User: The target is a ParB/Sulfiredoxin domain-containing protein from Pseudomonas.

Target sequence: MSDMPRAPGVAGLFTAQLVEEKQKLAAAGPRRVHPDAQSVGGDSLLARFPEKPKAPQQPEISDAERQGNLIQEIDPSLVEPWAFADRPEDEMGDLDQLTQAIRAAGQAVPGLVRPNPSKPGHYELIFGLRRWLVSKDLERPFLCVVKELDDKSAFAAMEHENNLRENLSSWAKAKSYQRALDQGVYKNQTSLAAELGLQRQTLNNLLTFFRIPRELMDAIGPMGKVSVLTAKAIVALVNDENHGERYKRTLIELAPRIRSGAMSDKVLQRVVRSNQGAVGAASAIEVVGKSGEKLGSIRRTERGSVQITLSSKLNSDLTLDDLSKRIAALLEQQGDAGASED

Starting binder: NNTKFADDILEVLFYIEHAIYYVESKEVKEKLVEFYMKLVRLDNGNPTDEEVLKVFRELEAYVEKELGNPSHSKKDLISLGLIYLALTEAIAKA

A model of the two together, with the target as the first chain:
């Protein structure tokens, strides 16, 4: 006699089709995100080295210097445009906001120059045209890296700079831009967006990371895999007028899943909004015995009721009926004490 | 995480996330969220093997019941089936 199947399900469920779907999901790569999860990150143009200007000080060795990329301040009159660079007219656009930003706080992002083979002591600009023009107009030092590059390597450096901007995480960009705003370099997001070549809305979306409550930022920790869409979802959830505190507690429980980048913003929202469970779990008070053993926990729900959870290891002689009577007696004593004769 | 099922928890969570995204039945979504949070809490709390197996078997029983429901769409049945396969592979290690 064959055993009865427990469920009709899997044997009748297009087994080849299930294997195919499992293989598709495994092939999605180490990220393991849903197919329509996307970052709503910034434009292709990014600042790579956000920096609040400081008064000149004794030079310090940076990571760039260890890699042979010495960052220097150079008289911009010694720099001229590289002849092979393609310079669209929109790179020469309105420089007023950039000028005011550099005047107030100096240059944040270094350019790249090479020694001019035809003019000893002079340089050719590989990238950083807008910043060089503004530095020249303001008669301020031009912050740049100086590299000996042949024409092929100089062109590759221009192309690599574009590619590097595209590879920065939304979180890395957001930190950089928030620091520039916090240090008072820019009047507003519009002027910072102008320096970066970004639309204002793109910058505003990136800065959403910093509207996440501190407690939740600390629980998530590194956010290099957190998308802008996920950050916006988190902020919307915690600001919900009716459920924001409950949603925040659920988000803290989900922090490792958020950190990993595996949850799409849509799945995150569905899980958080649907979760009826562990209200106030982090605020629960443990009930401990004299030996320190955990007997249970007590928490107050958002509606103000008290929830008591007791260990499954309770003495088998303690029935729910006995417990109910003892709880009632305890609560009536509190009322009786408040209503005493005096 | 000291349980021998640590990687299995993450694998099951992945397929539940897939199901929460694709499943059309609201009732199934809500139940899957309940199990998702149970497993997330287990994973955060350094569970024993028996604690993990208890939740795996509870979820397996729920998914088996729903796989037997003829009113589910093919899409919903595939999503549930993926969870079921991950669970049976994990439980077989017990």
């Amino acid at each position: 006699m064959s055993d009865m199947p427990r469920a009709p399900g899997v044997a009748g469920l297009f087994t080849a089709q299930l294997v195919e779907e499992k293989q598709k999901l495994a092939a999605a790569g180490p990220r393991r995100v849903h197919p329509d999860a996307q970052s709503v990150g910034g434009d292709s143009l990014l600042a790579r080295f956000p920096e609040k200007p400081k008064a000149p000080q004794q030079p310090e060795i940076s990571d760039a210097e260890r890699q042979g990329n010495l960052i220097q301040e150079i008289d911009p009159s010694l720099v001229e445009p590289w002849a092979f660079a393609d310079r669209p007219e929109d790179e020469m656009g309105d420089l007023d906001q950039l000028t005011q930003a550099i005047r107030a706080a100096g240059q944040a992002v270094p350019g790249l120059v090479r020694p001019n083979p035809s003019k000893p002591g002079h340089y050719e600009l590989i990238f950083g045209l807008r910043r060089w023009l503004v530095s020249k107009d303001l008669e301020r030092p031009f912050l740049c890296v100086v590299k000996e590059l042949d024409d092929k390597s100089a062109f590759a450096a221009m192309e690599h700079e574009n590619n590097l901007r595209e590879n920065l995480s939304s979180w890395a960009k957001a930190k950089s831009y928030q620091r520039a705003l916090d240090q008072g370099v820019y009047k507003n997001q519009t002027s910072l967006a102008a320096e970066l070549g970004l639309q204002r809305q793109t910058l505003n979306n990136l800065l959403t990371f910093f509207r996440i409550p501190r407690e939740l930022m600390d629980a998530i920790g590194p956010m290099g895999k957190v998308s802008v869409l996920t950050a916006k979802a988190i902020v919307a959830l915690v600001n919900d007028e009716n459920h924001g505190e409950r949603y925040k507690r659920t988000l803290i429980e989900l922090a490792p899943r958020i950190r990993s980048g595996a949850m799409s913003d849509k799945v995150l929202q569905r899980v958080v909004r649907s979760n009826q469970g562990a209200v106030g779990a982090a605020s629960a008070i443990e009930v401990v015995g004299k030996s320190g053993e955990k007997l249970g926990s007590i928490r107050r729900t958002e509606r103000g009721s008290v929830q008591i959870t007791l260990s499954s290891k309770l003495n088998s002689d303690l029935t729910l009926d006995d417990l109910s009577k003892r709880i009632a007696a305890l609560l009536e004593q509190q009322g009786d004490a408040g209503a005493s004769e005096d | 995480n000291n349980t021998k099922f640590a990687d299995d928890i993450l694998e099951v969570l992945f397929y539940i996330e897939h199901a929460i995204y694709y499943v059309e039945s609201k009732e199934v979504k809500e139940k899957l969220v309940e199990f998702y949070m149970k497993l997330v809490r287990l994973d955060n709390g350094n569970p024993t093997d028996e604690e993990v197996l208890k939740v795996f078997r509870e979820l397996e029983a729920y998914v088996e019941k729903e796989l037997g429901n003829p009113s589910h769409s093919k899409k919903d049945l595939i999503s549930l089936g993926l969870i079921y396969l991950a669970l049976t592979e994990a439980i077989a290690k017990a």

Expert: All structures and outcomes here are computed predictions about the interface, not measurements.

User: The first candidate swaps binder glutamate 11 to aspartate and asparagine 44 to histidine. Glu11 salt-bridges target Arg32, and Asn44 hydrogen-bonds to target Glu253's backbone. Does binding get worse or better?

Expert: Worse, most likely. Both bonds vanish, His44 only grazes target Pro256, and the binder shifts. Aspartate may be too short, or histidine ill-shaped. The starting design remains the reference, which only an improvement replaces.

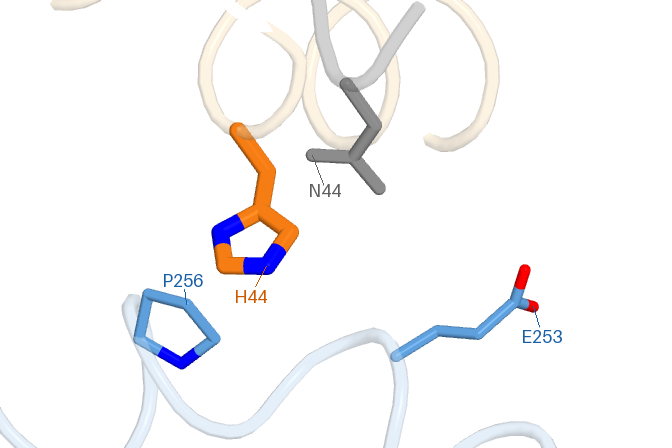
Asparagine 44 (gray) to histidine (orange), with target Glu253 and Pro256 (blue). Throughout, dashed lines are the polar contacts of just the one model drawn; some don't hold up in repeat predictions, and the text doesn't count them.

User: Phe14 lies against target Leu25 and Arg32. Tyr21 contacts target His34, Lys266 and Val267, and hydrogen-bonds to target Asp36 and Arg270. Do phenylalanine 14 to leucine and tyrosine 21 to phenylalanine improve recognition?

Expert: No, predicted recognition worsens greatly, with no reliable pose. Losing tyrosine's hydroxyl may matter, but neither swap is isolated.

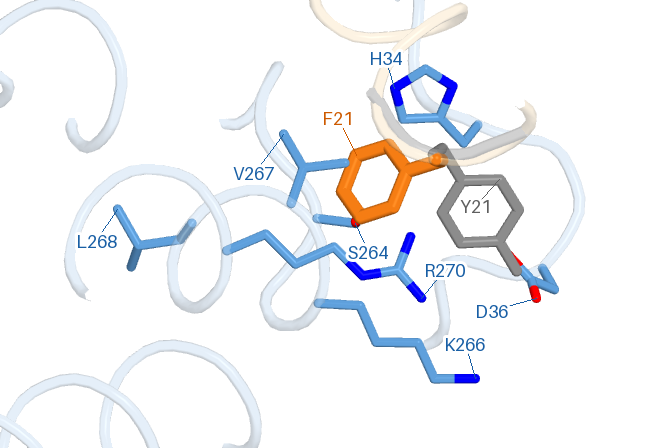
Tyrosine 21 to phenylalanine, overlaid on the earlier pose near target His34, Asp36 and Arg270.

User: What's the verdict on phenylalanine 14 to histidine, again beside target Leu25 and Arg32, with threonine 88 to glutamine, where Thr88 has no steady contact?

Expert: Favourable: predicted binding improves, making this the reference. His14 merely brushes target Leu25 and Gln88 makes no lasting contact, so contacts don't explain the gain.

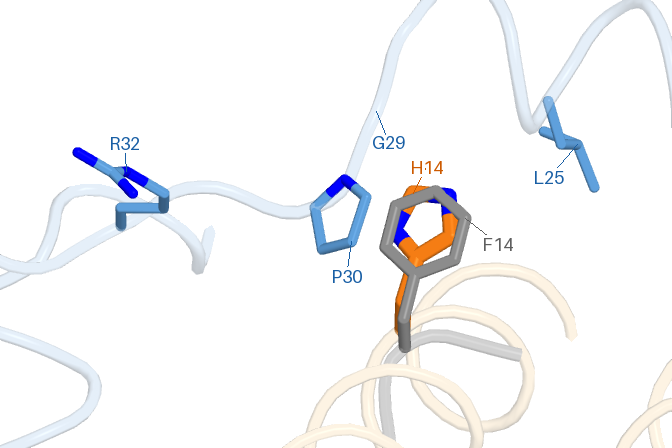
Phenylalanine 14 to histidine, near target Leu25 and Arg32.

User: Arg41 salt-bridges target Glu253, and Ile78 rests on target Gln17, Leu18 and Glu21. With arginine 41 to lysine and isoleucine 78 to valine, would binding suffer?

Expert: Yes, it is predicted to. Lys41 loses the bridge, while Val78 touches target Phe14 and Leu18. Charge alone may not replace arginine's reach and broad tip, though the smaller valine could also contribute.

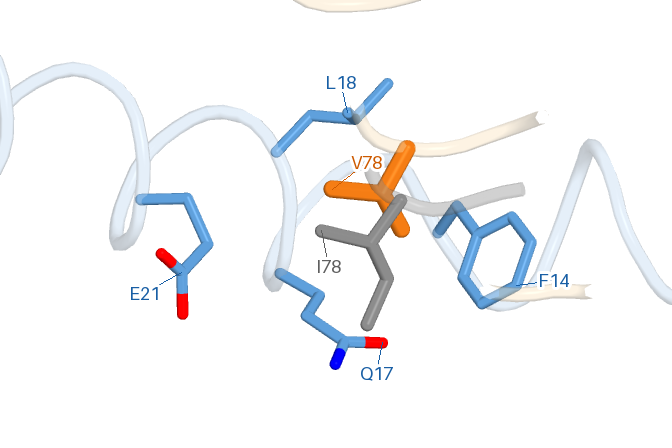
Isoleucine 78 to valine, with target Phe14, Gln17, Leu18 and Glu21.

User: Leu10 grazes target Arg257, Glu30 has no steady partner, and Leu77 meets target Phe14. Is binding worse or better with leucine 10 to arginine, glutamate 30 to aspartate and leucine 77 to arginine?

Expert: Better, most likely, and this becomes the reference. Asp30 hydrogen-bonds to target Ser274 and binder Ile20 gains target Val267, while the arginines engage little here. The new bond plausibly helps, but no swap earns sole credit.

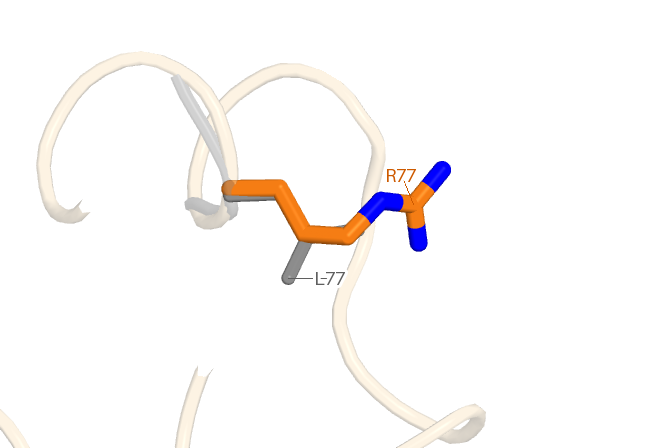
Leucine 77 to arginine, with the old binder overlaid on the new pose and no target residue close enough to draw.

User: Lys26, in the binder's second helix, has no stable contact. Does lysine 26 to glutamate improve recognition?

Expert: Yes, predicted recognition improves, giving a new reference. Glu26 forms a salt bridge and a backbone hydrogen bond with target Arg270, which binder Asp30 now bridges too. Reversing the charge probably creates an acidic patch suited to that arginine.

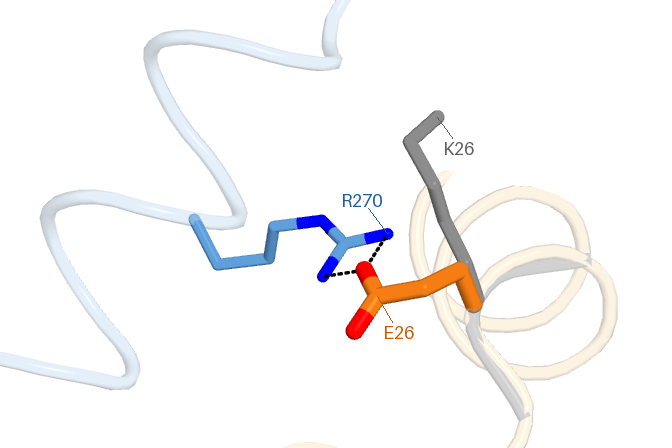
Lysine 26 to glutamate by target Arg270, with the old binder overlaid on the new pose.

User: Arg10 skims target Arg257, and Leu85 skims target Leu18, Val19 and Lys22. What's the verdict on arginine 10 to glutamine with leucine 85 to tryptophan?

Expert: Neutral. Predicted binding is about unchanged, so the reference stays. Gln10 hydrogen-bonds to Arg257 and Trp85 fits more closely against its neighbours, but binder Glu11 loses its current bridge to target Lys22, perhaps cancelling the gains.

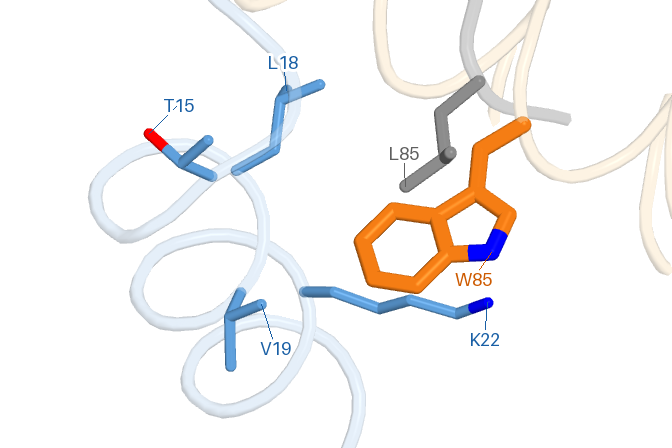
Leucine 85 to tryptophan, against target Leu18, Val19 and Lys22.

User: Glu26 holds target Arg270, and Val33 sits on target Val271 and Ser274. Would binding suffer with glutamate 26 to tryptophan and valine 33 to alanine?

Expert: Yes, in the prediction. Trp26 abandons Arg270 and just brushes target Gln307, while Ala33 keeps only Val271. Lost charge pairing and thinner packing are the likely costs.

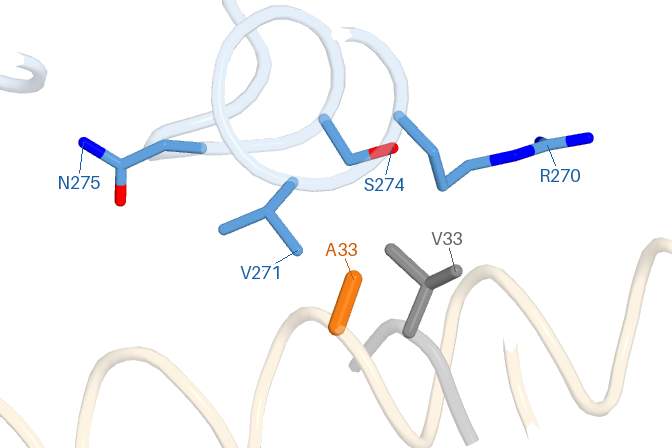
Valine 33 to alanine, near target Val271 and Ser274.

User: Tyr15 lies on target Lys22 and Leu25, Asp30 bonds to target Arg270 and Ser274, and Leu85 lightly touches the target helix carrying Lys22. Worse or better with tyrosine 15 to arginine, aspartate 30 to serine and leucine 85 to isoleucine?

Expert: Worse, most likely. Arg15 and Ile85 disengage, Ser30 offers only a hydrogen bond to Arg270, and the pose moves. Losing both aromatic packing and a negative charge could explain it.

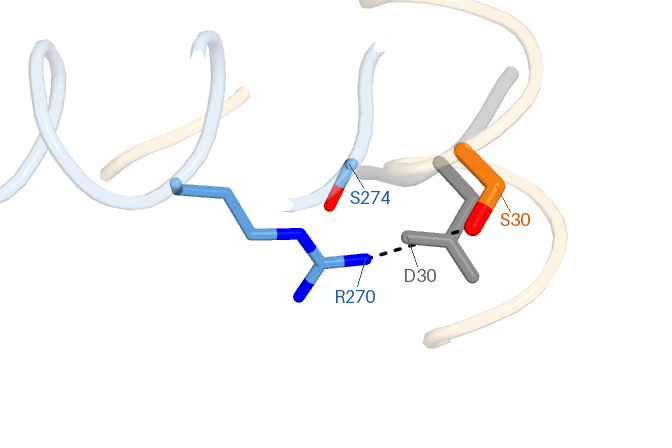
Aspartate 30 to serine, with target Arg270 and Ser274.

User: Glu17 bridges target Arg257 and contacts target Met263 and Val267. Leu67 meets target Phe14, which Ile78 grazes. Do glutamate 17 to aspartate, leucine 67 to histidine and isoleucine 78 to serine improve recognition?

Expert: No; predicted recognition is essentially unaffected. Asp17 retains only Val267, and His67 and Ser78 lose contact. The binder shifts and its Tyr36 hydrogen-bonds to Arg257, possibly compensating.

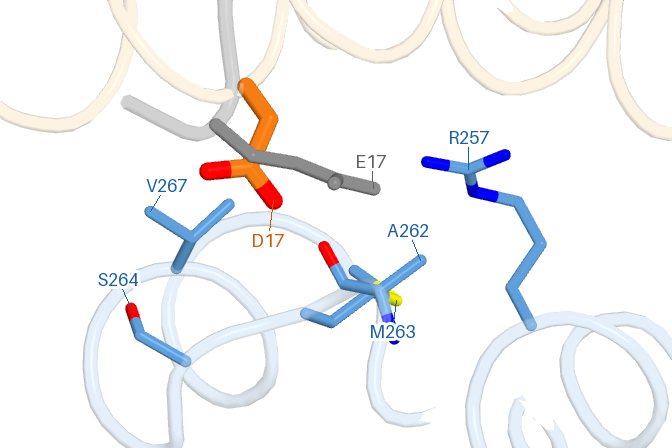
Glutamate 17 to aspartate, near target Arg257, Met263 and Val267.

User: Leu13 rests against target Arg257, Glu17's partner. What's the verdict on leucine 13 to tyrosine with glutamate 17 to lysine?

Expert: Very unfavourable: predicted binding is far weaker, and no trustworthy pose emerges. Lysine may repel Arg257, and tyrosine may crowd it.

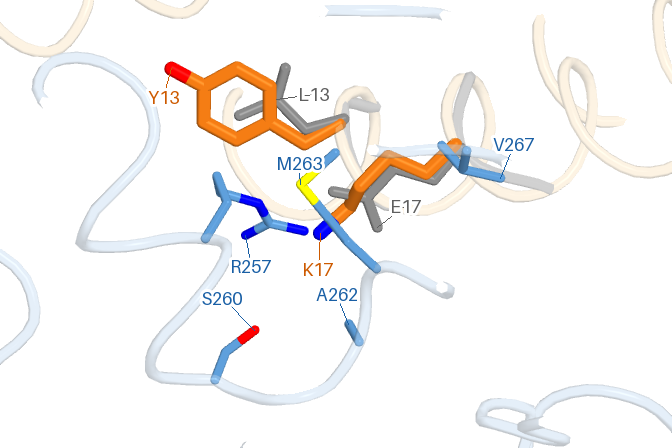
Glutamate 17 to lysine and leucine 13 to tyrosine, overlaid on the earlier pose near target Arg257 and Met263.

User: Would binding suffer with glutamate 17 to histidine, by target Arg257, and valine 33 to phenylalanine, by target Val271 and Ser274?

Expert: Yes, severely, by prediction. The binder cannot be placed with confidence. Histidine lacks the negative charge, and phenylalanine may overfill valine's space.

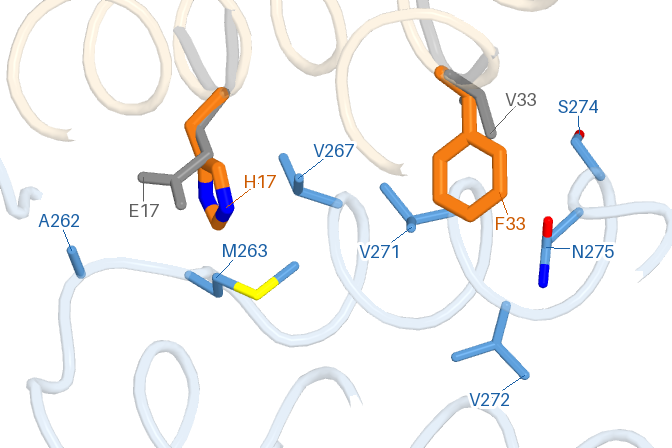
Glutamate 17 to histidine and valine 33 to phenylalanine, overlaid on the earlier pose near target Met263, Val267 and Val271.

User: Leu13, Glu26 and Val33 contact target Arg257, Arg270 and Val271, respectively. Worse or better with leucine 13 to methionine, glutamate 26 to aspartate and valine 33 to leucine?

Expert: Much worse, most likely. Met13 and Leu33 keep their partners, but Asp26 loses Arg270, and binder Glu11, Ile20 and Lys29 shed contacts. Aspartate may fall short, or leucine may wedge the surfaces apart.

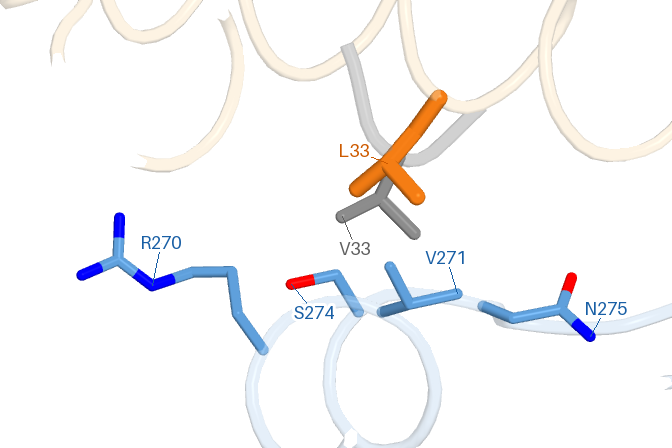
Valine 33 to leucine, beside target Val271 and Ser274.

User: Glu11 bridges target Lys22, which Leu85 skims. Do glutamate 11 to methionine and leucine 85 to glutamate improve recognition?

Expert: No; modelled recognition stays about level. Met11 disengages, while Glu85 takes over the bridge and touches target Phe14. Lys22 seems to accept an acid from either position.

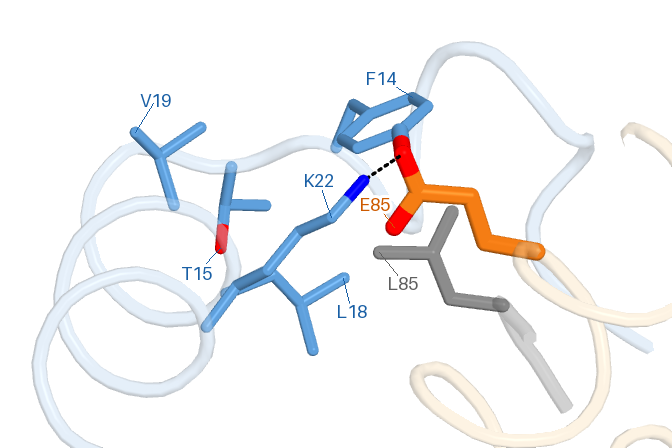
Leucine 85 to glutamate, with target Phe14 and Lys22.

User: What's the verdict on glutamate 17 to tryptophan and glutamate 26 to tyrosine, where the glutamates pair with target Arg257 and Arg270?

Expert: Strongly unfavourable, with much weaker predicted binding and no dependable pose. Bulky neutral rings probably cannot stand in for these acids.

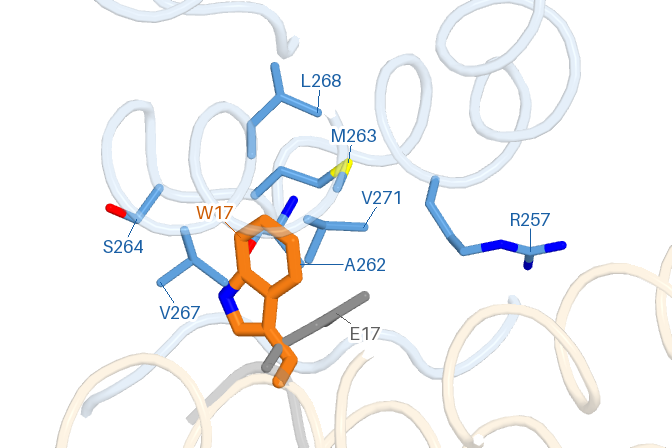
Glutamate 17 to tryptophan, near target Arg257, Met263 and Val267.

User: Glu17 bridges target Arg257, Met37 nestles among target Thr250, Glu253, Leu254, Val271 and Asn275, and Gly81 grazes target Phe14 and Leu18. Would binding suffer with glutamate 17 to lysine, methionine 37 to leucine and glycine 81 to methionine?

Expert: Yes, it is expected to suffer greatly, and the pose is uncertain. Repulsion between Lys17 and Arg257 is again plausible, though branching at 37 or bulk at 81 could contribute.

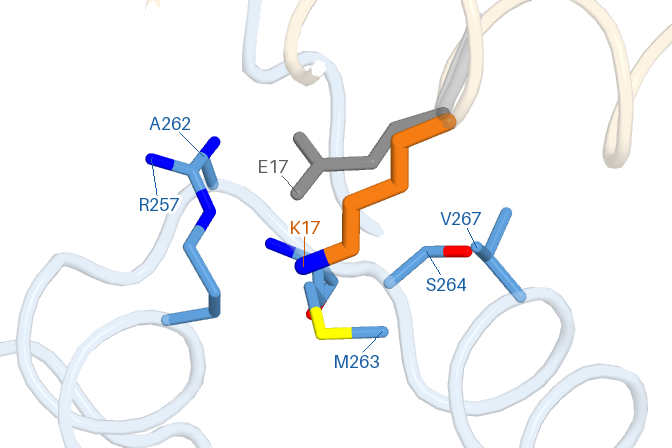
Glutamate 17 to lysine, overlaid on the earlier pose near target Arg257 and Met263.

User: Which design is best overall, and what does this target want?

Expert: The reference carrying Arg10, His14, Glu26, Asp30, Arg77 and Gln88 is predicted to bind far better than the start, with a confidently modelled interface.

Final binder: NNTKFADDIREVLHYIEHAIYYVESEEVKDKLVEFYMKLVRLDNGNPTDEEVLKVFRELEAYVEKELGNPSHSKKDRISLGLIYLALQEAIAKA

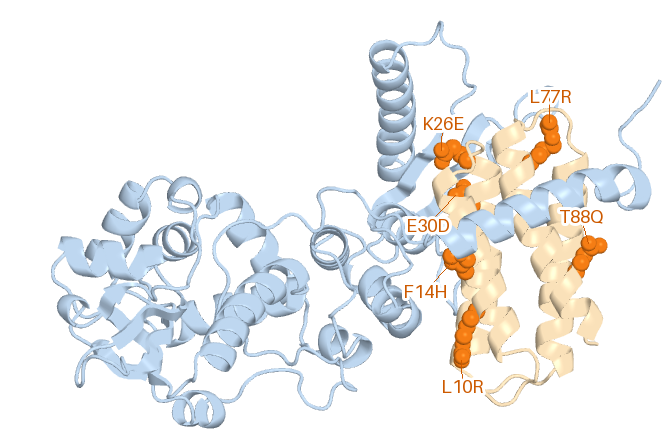
The final complex, with the target pale blue, the binder pale orange and changed side chains as orange spheres.

The predictions favour acids facing the target's basic residues: binder Glu26 and Asp30 at Arg270, an acid at 17 near Arg257, and glutamate at 11 or 85 near Lys22. Only Glu26 is supported by a lone swap.

They also favour keeping binder Arg41 and Asn44 at target Glu253, tyrosines at 15 and 21, and compact Val33 beside Met37 on the hydrophobic patch around target Leu254 and Val271. Binder positions 10, 67 and 85 appear more forgiving.

They argue against lysine or rings at 17, shortening or neutralising Glu26, and resizing Val33, though each of these comes with other swaps.